# Antibody substitutions against yeast Edc3

The surface this antibody covers on yeast Edc3 (UniProt P39998) is formed by two helices, the strands beside them and nearby loops. It mixes serines, asparagines and charged side chains with a small hydrophobic patch.

Target sequence: VQLLEMESITSEFFSINSAGLLENFAVNASFFLKQKLGGRARLRLQNSNPEPLVVILASDSNRSGAKALALGRHLCQTGHIRVITLFTCSQNELQDSMVKKQTDIYKKCGGKIVNSVSSLESAMETLNSPVEIVIDAMQGYDCTLSDLAGTSEVIESRIKSMISWCNKQRGSTKVWSLDIPNGFDAGSGMPDIFFSDRIEATGIICSGWPLIAINNLIANLPSLEDAVLIDIGIPQGAYS

Starting antibody Fv: VH: EVQLVESGAEVKKPGSSVKVSCKASGGRFSNYAISWVRQAPGQGLEWMGGIIPSFGFALYAQKFQGRVTITADESTSTAYMELSSLRSEDTAVYYCARESDYGVFGWFDPWGQGTTVTVSS VL: QSALTQPASVSGSLGQSVTISCTGSSSDVGGHNVVSWYQQHPGKAPNLMIFDTGKRSGVSNRFSGSKSGNTASLTISGLQAEDEADYYCSSYTSYSTYVFGGGTKLTVL

Backbone model:
């Protein structure tokens, strides 16, 4: 897709590598989400209220997954934010080298990983922390849910259960999709006709360039309340 | 493929405690829930509780609350279940089981071979 | 006493089909609760066969699960001698706990 081409051009032409762009995203997106969680007034040592829980739903094999784990790392490093990640595949199947690297760092920084929706719910029960933000990083620009689901019936069942769990969250829980809400076509913003399940995102975090398909997403995603553009430092010259 | 190997059979007196170990090999341990399930002679299966090793917190079935302690050691890939104040009705085979890779809802696959605990005076 | 009720035994002839029922409350089986099925041969640990509407990899297509109201069912078609075992249903509850049925002994005639 066009954004992936811009990142490649930026890396090759302007000597800003893709790892640097990923880090810029993580820093700026984490700052934005910290404000949504109450900022410094809430996120401090002398607050007796429950610490917020952020849940990351991530693909294991694409750029969106890597961005989500880097974002989760920064949220953990803030302190007073609990972060749990659930991948679309089992941990035995993590394939992408950047996802692996970011996952290793994420764990060292106090990020937690669970292997199932039931383990996620068990952790929520024992932690007694409200889930305030869900970060959807299952699809992004790299692939469709139908492509991911088509790898096996087990992965399909897993993705559907993750979507179902997410859509059952109510109250003050906000669902932020990275780039494209899962279940939607990245180019058009229309529902994916090859996969029936999709996340009811309440917000979209765009990386570096406005989402061209925003009008179709608004029309087909009634839960959507907000969209934000995060600057990742792509030079203006890369857009020409 | 992950395998779970449990500690050997135990004979205990009423009022004492037993601690059963469950060592994982050949697969992932830390982010997978480990459950303990017992089966008394001629009886069905009974879930006792479980732990996600990387979290260190356990959940327990209400029946066992206060008598069972479940822990895990990530460095040795071993989970433990300790049952205190033993009674004769605690005579059973005690299984550990890991949540499956098919897991939407932590279904049990694989299982340990079982540890027989006999409580007699 | 078990929160999930299974028949104590069922039987069937080679090549025929049998169905094992698992009935509970709306909080254990009905609604959105998920039911799994385990096979246990004598002296062995249980083995996962069916999870909700899916099958464990390597489980024959002869095994299928279904749910209607407060009853989940395991159907075994084309019975073979090795199907003779105890079968347990299990439900994941809304309180992050698990319950098992009392078990059903399947005899292949």
């Amino acid at each position: 897709v066009q954004l992936l081409e811009m990142e490649s051009i930026t890396s090759e032409f302007f000597s800003i590598n893709s790892a640097g762009l990923l880090e810029n995203f993580a820093v700026n997106a984490s700052f934005f989400l910290k404000q949504k969680l109450g900022g410094r007034a809430r996120l401090r040592l002398q607050n007796s209220n429950p610490e917020p829980l952020v849940v990351i739903l991530a693909s294991d094999s694409n750029r969106s997954g890597a961005k989500a784990l880097a974002l989760g790392r920064h949220l953990c490093q803030t302190g007073h934010i609990r972060v749990i990640t659930l991948f679309t595949c089992s941990q035995n199947e993590l394939q992408d080298s950047m996802v692996k690297k970011q996952t290793d760092i994420y764990k060292k920084c106090g990020g937690k990983i669970v292997n199932s929706v039931s383990s996620l719910e068990s952790a929520m029960e024992t932690l007694n922390s409200p889930v305030e933000i869900v970060i959807d990083a299952m699809q992004g620009y790299d692939c469709t849910l139908s492509d991911l689901a088509g790898t096996s019936e087990v992965i399909e069942s897993r993705i559907k259960s993750m979507i179902s769990w997410c859509n059952k969250q109510r109250g003050s829980t906000k669902v932020w999709s990275l780039d494209i809400p899962n279940g939607f076509d990245a180019g058009s913003g229309m529902p994916d006709i090859f996969f029936s399940d999709r996340i009811e995102a309440t917000g979209i975090i765009c990386s570096g360039w406005p989402l061209i398909a925003i009008n179709n997403l608004i029309a087909n995603l009634p839960s959507l309340e907000d969209a934000v553009l995060i600057d990742i430092g792509i030079p203006q010259g890369a857009y020409s | 493929e992950v395998q779970l190997v449990e500690s050997g059979a135990e004979v205990k007196k009423p009022g004492s405690s037993v601690k059963v170990s469950c060592k994982a090999s050949g697969g992932r341990f830390s982010n997978y829930a480990i459950s303990w399930v017992r089966q008394a002679p001629g009886q069905g299966l009974e879930w006792m509780g479980g732990i996600i090793p990387s979290f260190g917190f356990a959940l327990y079935a209400q029946k066992f609350q206060g008598r069972v302690t479940i822990t895990a050691d990530e460095s040795t890939s071993t989970a433990y279940m300790e049952l205190s104040s033993l009674r004769s009705e605690d005579t059973a085979v005690y299984y550990c089981a890991r949540e499956s890779d098919y897991g939407v809802f932590g279904w049990f696959d694989p299982w340990g071979q079982g540890t027989t605990v006999t409580v007699s005076s | 006493q078990s929160a999930l009720t299974q028949p104590a035994s069922v039987s069937g002839s080679l090549g025929q089909s049998v169905t094992i029922s698992c009935t509970g409350s709306s909080s254990d089986v009905g609604g959105h609760n998920v039911v799994s099925w385990y096979q246990q041969h004598p002296g062995k640990a249980p083995n996962l066969m069916i999870f909700d509407t899916g099958k464990r990899s390597g489980v024959s297509n002869r095994f299928s699960g279904s749910k209607s109201g407060n009853t989940a069912s395991l159907t075994i078609s084309g019975l073979q001698a090795e199907d003779e075992a105890d079968y347990y249903c299990s439900s994941y509850t809304s309180y992050s706990t698990y319950v098992f049925g009392g078990g059903t002994k399947l005899t292949v005639l």

HC and LC mark the antibody's heavy and light chains, each numbered sequentially, and residues without a chain label belong to the target. All structures and effects on binding described here are computed by a prediction model, and none is measured at the bench. Each round alters the incumbent, the best design so far, and is judged against it.

## Round 1

What happens on changing HC Tyr32 to His?

Result: The variant is predicted to bind far worse. In CDR-H1, the tyrosine rests against target Asn115, whereas with histidine the antibody cannot be placed reliably. The smaller, more polar ring may be a poor replacement in that packing.

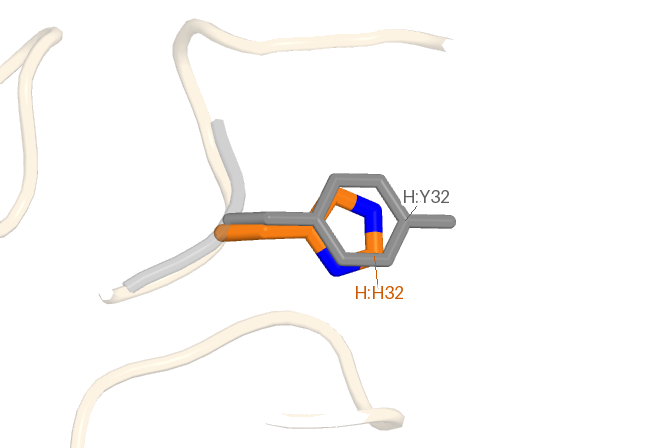
HC Tyr32 to His, with the old side chain gray and the new one orange; target residues, blue in close-ups, are too distant to appear here. Throughout, dashed lines are the polar contacts of just the one model drawn; the text counts only contacts that most of the models share.

## Round 2

How do HC Arg28 to Val, HC Glu99 to Asn and HC Phe105 to Ser fare together?

Result: The calculation strongly disfavors them. In the incumbent, HC Arg28 hydrogen-bonds to Asn92, HC Glu99 does so to Ser116 and Ser119, and HC Phe105 lies against Val117 and Ser118. The variant has no dependable binding geometry, and the loss cannot be assigned to any one substitution.

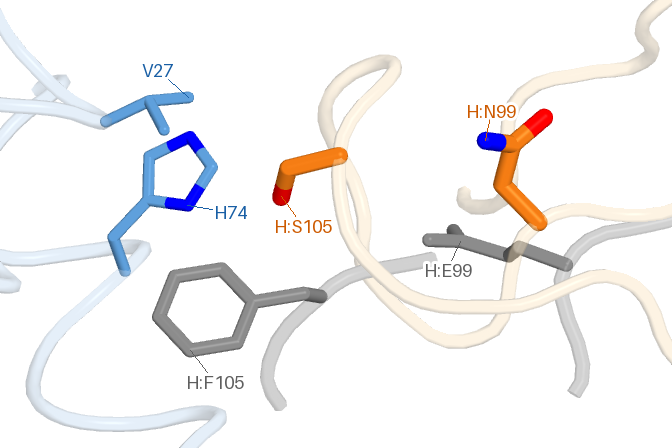
HC Phe105 to Ser and HC Glu99 to Asn, overlaid in the variant's pose with target Val27 and His74.

## Round 3

What does HC Gly103 to Ala do in CDR-H3?

Result: It comes out far behind in the prediction. The glycine backbone hydrogen-bonds to target Arg158, and adding a methyl group leaves the antibody's placement uncertain. The loop may need a conformation, or a closeness of approach, that only glycine allows.

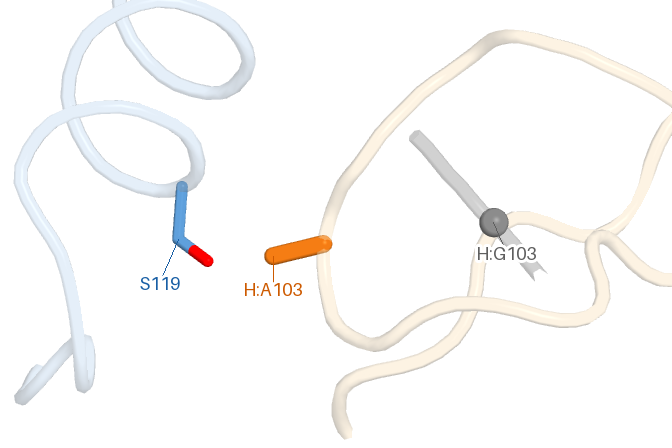
HC Gly103 to Ala, overlaid in the variant's pose with target Ser119.

## Round 4

What follows from combining HC Asn31 to Ser, HC Ser54 to Asp and LC Thr53 to Val?

Result: The modelled interaction gets stronger, and all three pass into the new incumbent. HC Ser31 keeps the hydrogen bond to Gln91 but gives up packing against Ile113. HC Asp54 only grazes Lys112, where the serine had a backbone hydrogen bond, although its charge complements the lysine.

LC Thr53 had no consistent contact, while the valine lies against Glu153, Val154 and Ser157. Added nonpolar packing on this helix is a plausible source of the gain, but the round does not isolate it.

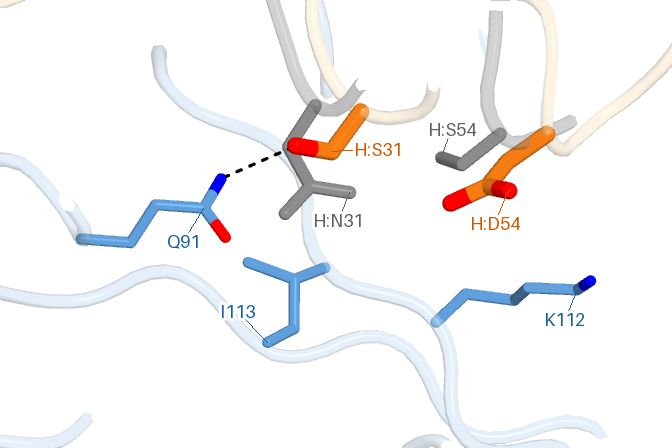
HC Asn31 to Ser and HC Ser54 to Asp, with target Gln91, Lys112 and Ile113.

## Round 5

How does HC Asp54 to Ser perform alongside HC Asp101 to Leu?

Result: The pair is far inferior by the score. The incumbent's HC Asp101 hydrogen-bonds to Asn92, which a leucine side chain cannot do, and no trustworthy complex emerges. Since the starting design docks with HC Ser54, the leucine is the likelier cause.

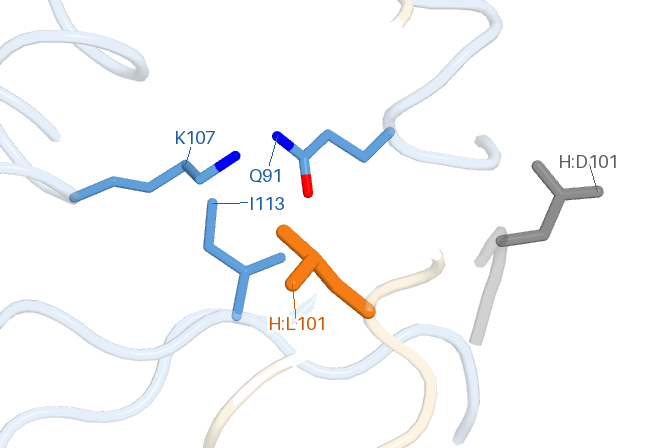
HC Asp101 to Leu, overlaid in the variant's pose with target Gln91, Lys107 and Ile113.

## Round 6

What if HC Asp54 to Ser accompanies HC Phe55 to Met?

Result: Predicted binding is far worse. HC Phe55 in CDR-H2 sits in the hydrophobic patch, among Ile84, Val114, Ala123, Leu127 and the neighboring Lys112. Flexible methionine may fill this space less well than a flat ring, but the variant's contacts are too uncertain to read, and two positions have changed.

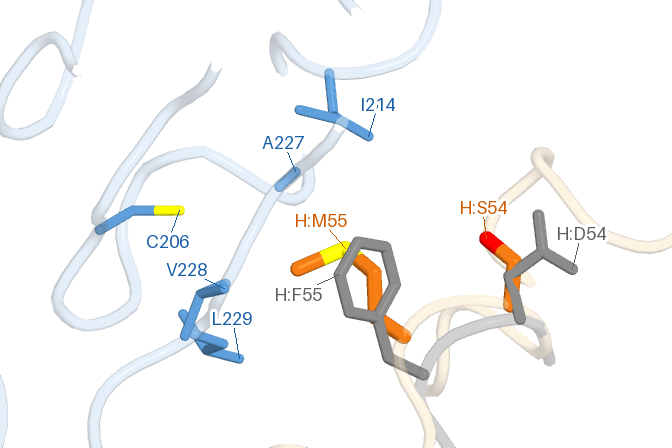
HC Phe55 to Met and HC Asp54 to Ser, overlaid in the variant's pose with target Cys206, Ile214, Ala227, Val228 and Leu229.

## Round 7

Where does HC Asp54 to Ser with HC Leu59 to Glu rank?

Result: It falls far behind the incumbent in the prediction. HC Leu59 lies along a target helix, touching Ser122, Glu125 and Thr126, and the variant finds no convincing position. Glutamate would bring a negative charge near Glu125, so repulsion is a reasonable but unproven explanation.

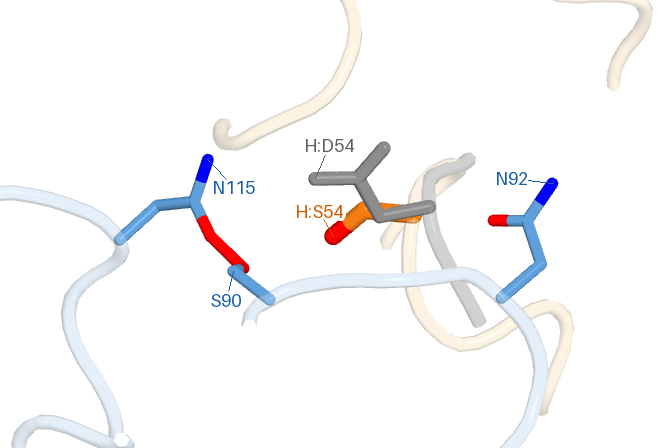
HC Asp54 to Ser, overlaid in the variant's pose with target Ser90, Asn92 and Asn115.

## Round 8

What is the effect of HC Phe55 to Tyr alone?

Result: The modelled interaction gets much weaker. Tyrosine adds just a hydroxyl to the ring that occupies the hydrophobic patch, yet the antibody no longer docks with any certainty. The space around Ile84, Val114 and Leu127 probably offers that group too little room or no polar partner.

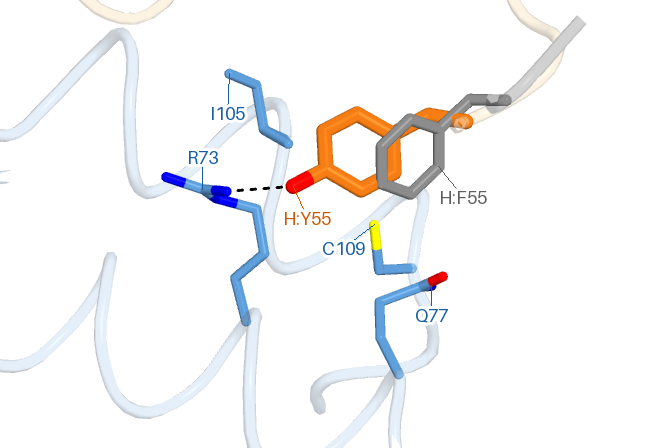
HC Phe55 to Tyr, overlaid in the variant's pose with target Arg73, Gln77, Ile105 and Cys109.

## Round 9

How does the design respond to HC Phe57 to Asn?

Result: The calculation favors it, and it joins the incumbent. Both side chains rest against Thr126, so this CDR-H2 contact needs no aromatic ring, and an amide may suit the polar threonine. Elsewhere, HC Ser100 loses a backbone hydrogen bond to Asn115, and LC Asp52 loses its hydrogen bond to Ser157. The contacts do not explain the gain.

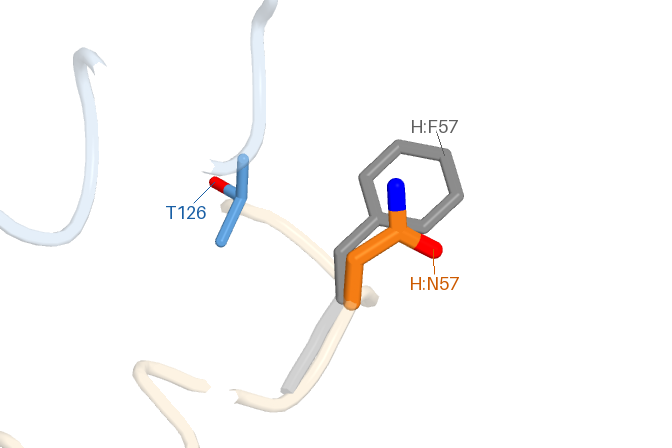
HC Phe57 to Asn, with target Thr126.

## Round 10

What comes of pairing HC Phe55 to Met with LC Val34 to Ala?

Result: This variant is predicted to bind worse. Methionine still reaches Lys112 and Ala123 but misses Ile84, Val114 and Leu127, while LC position 34 has no lasting contact either way.

Other contacts shift as well. HC Val104 loses its backbone pairing with Val117 and HC Leu59 leaves Thr126, though HC Ser31, HC Tyr32 and HC Asp54 gain hydrogen bonds. Poorer filling of the patch would fit both this round and round 6, although the alanine may contribute.

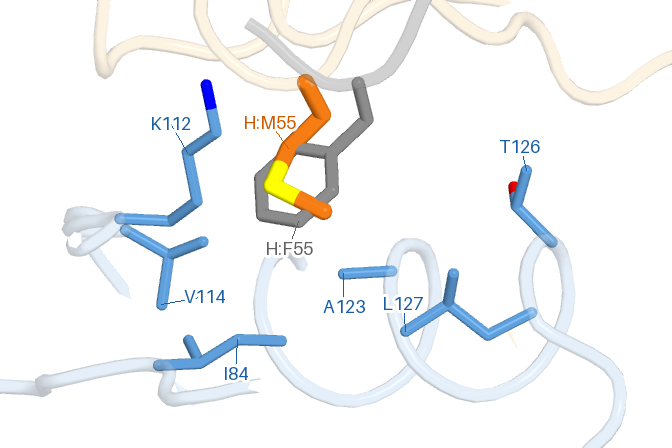
HC Phe55 to Met, with target Ile84, Lys112, Val114, Ala123, Thr126 and Leu127.

## Round 11

How do HC Arg28 to Thr and LC Val34 to Tyr compare with the incumbent?

Result: They come out ahead in the prediction, and both are carried forward. The arginine touched Gln91 and hydrogen-bonded to Asn92, but also sat near the positive Lys107. Threonine merely brushes Asn92.

LC Tyr34 makes light contact with Ser157 and Ser161, where the valine had no steady partner. Packing is also gained between HC Val104 and Arg158 and between LC Tyr92 and Glu121. Relief of charge repulsion, the tyrosine's longer reach or both could be responsible.

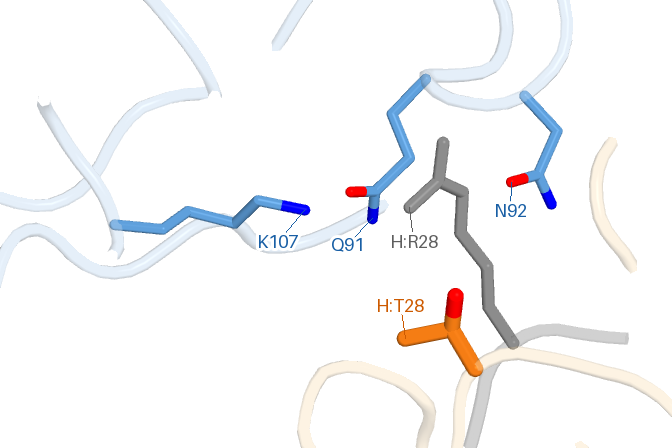
HC Arg28 to Thr, with target Gln91, Asn92 and Lys107.

## Round 12

What do HC Glu99 to Tyr and HC Val104 to Ile do together?

Result: They are heavily disfavored by the calculation. In the incumbent, HC Glu99 hydrogen-bonds to Ser116 and Ser119, while HC Val104 pairs its backbone with that of Val117 and nestles against Ser157, Arg158 and Ser161. The variant has no reliable placement. Round 2 also removes the glutamate and fares similarly, which suggests that the serines favor a carboxylate, though neither round tests it alone.

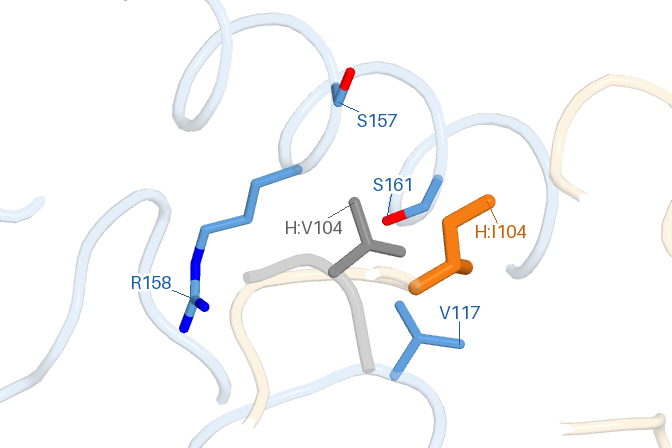
HC Val104 to Ile, with target Val117, Ser157, Arg158 and Ser161.

## Round 13

What about HC Val104 to Gln with LC Ser96 to Lys?

Result: Predicted binding is about the same, so the incumbent stays. Glutamine preserves the backbone pairing with Val117 and the packing against Ser157 and Ser161, trading contact with Arg158 for a hydrogen bond to Ser157. The lysine lies against Glu121 and Glu125, which the serine only skimmed.

Among other shifts, HC Phe55 loses Leu127 and HC Gly106 loses its backbone bond to Ser116. The gains and losses may cancel.

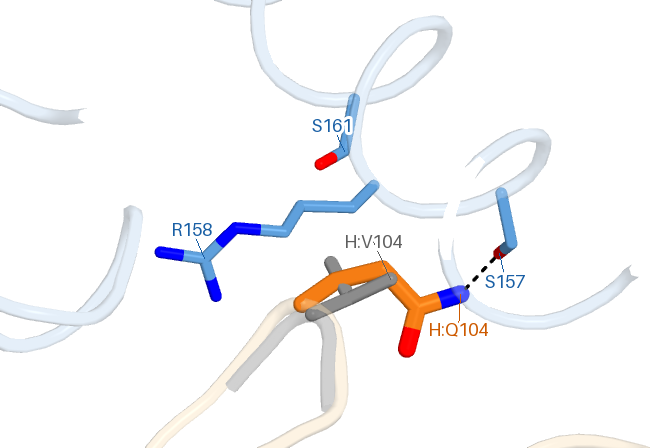
HC Val104 to Gln, with target Ser157, Arg158 and Ser161.

## Round 14

What does HC Asp54 to Ser do by itself?

Result: The two designs are roughly level by the score, and the aspartate stays. Serine replaces packing against Lys112 with a backbone hydrogen bond, and added contacts elsewhere, such as HC Ser31 with Ile113, bring no clear benefit. This points to the partner substitutions as the cause of the losses in rounds 5 to 7, although those rounds use an earlier incumbent.

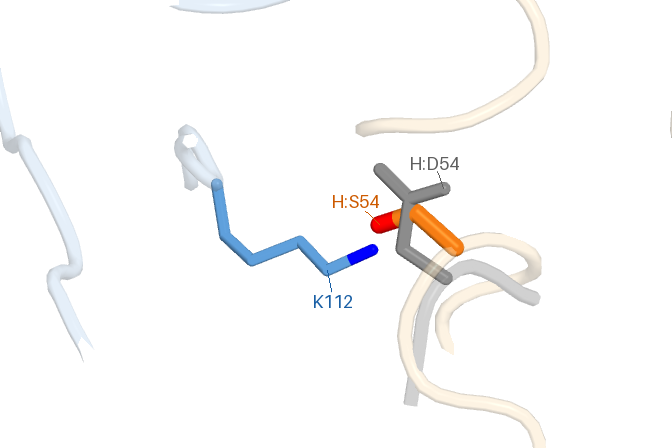
HC Asp54 to Ser, with target Lys112.

## What this target wants from a binder

The best design of the series comes from round 11 and is predicted to bind far better than the start, with a confidently modelled interface. It carries HC Arg28 to Thr, HC Asn31 to Ser, HC Ser54 to Asp, HC Phe57 to Asn, LC Val34 to Tyr and LC Thr53 to Val.

Final sequence: VH: EVQLVESGAEVKKPGSSVKVSCKASGGTFSSYAISWVRQAPGQGLEWMGGIIPDFGNALYAQKFQGRVTITADESTSTAYMELSSLRSEDTAVYYCARESDYGVFGWFDPWGQGTTVTVSS VL: QSALTQPASVSGSLGQSVTISCTGSSSDVGGHNYVSWYQQHPGKAPNLMIFDVGKRSGVSNRFSGSKSGNTASLTISGLQAEDEADYYCSSYTSYSTYVFGGGTKLTVL

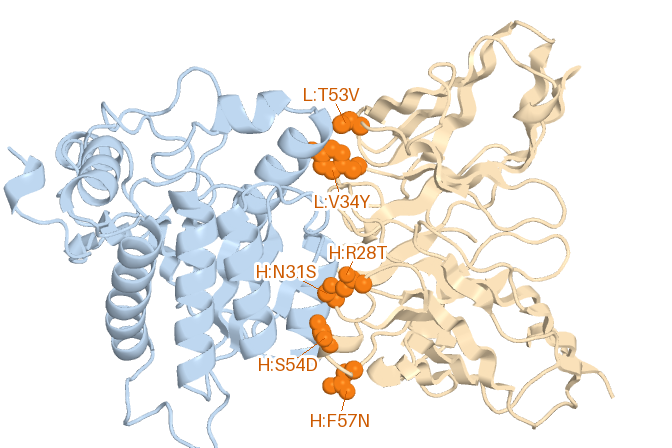
The whole final complex, with the target pale blue, the binder pale orange and the side chains that differ from the start as orange spheres.

The predictions most clearly favor phenylalanine at HC 55 for the hydrophobic patch, tyrosine at HC 32 against Asn115, and glycine at HC 103 beside Arg158. On the weaker evidence of combined substitutions, they also favor HC Glu99 facing the serines, HC Asp101 facing Asn92, and nonpolar packing from HC Leu59 and HC Phe105.

There is more latitude at HC 54, which takes aspartate or serine, and apparently at HC 104, where valine and glutamine both keep the backbone pairing with Val117. Asparagine is preferred to phenylalanine at HC 57. Favored combinations also place small, neutral polar residues at HC 28 and HC 31, and set LC Val53 and LC Tyr34 toward the helix bearing Ser157.

The calculations argue against adding a hydroxyl or removing the ring at HC 55, enlarging HC Gly103, or putting histidine at HC 32. More tentatively, they disfavor removing the carboxylates at HC 99 and HC 101 and placing like charges beside target Glu125 or Lys107.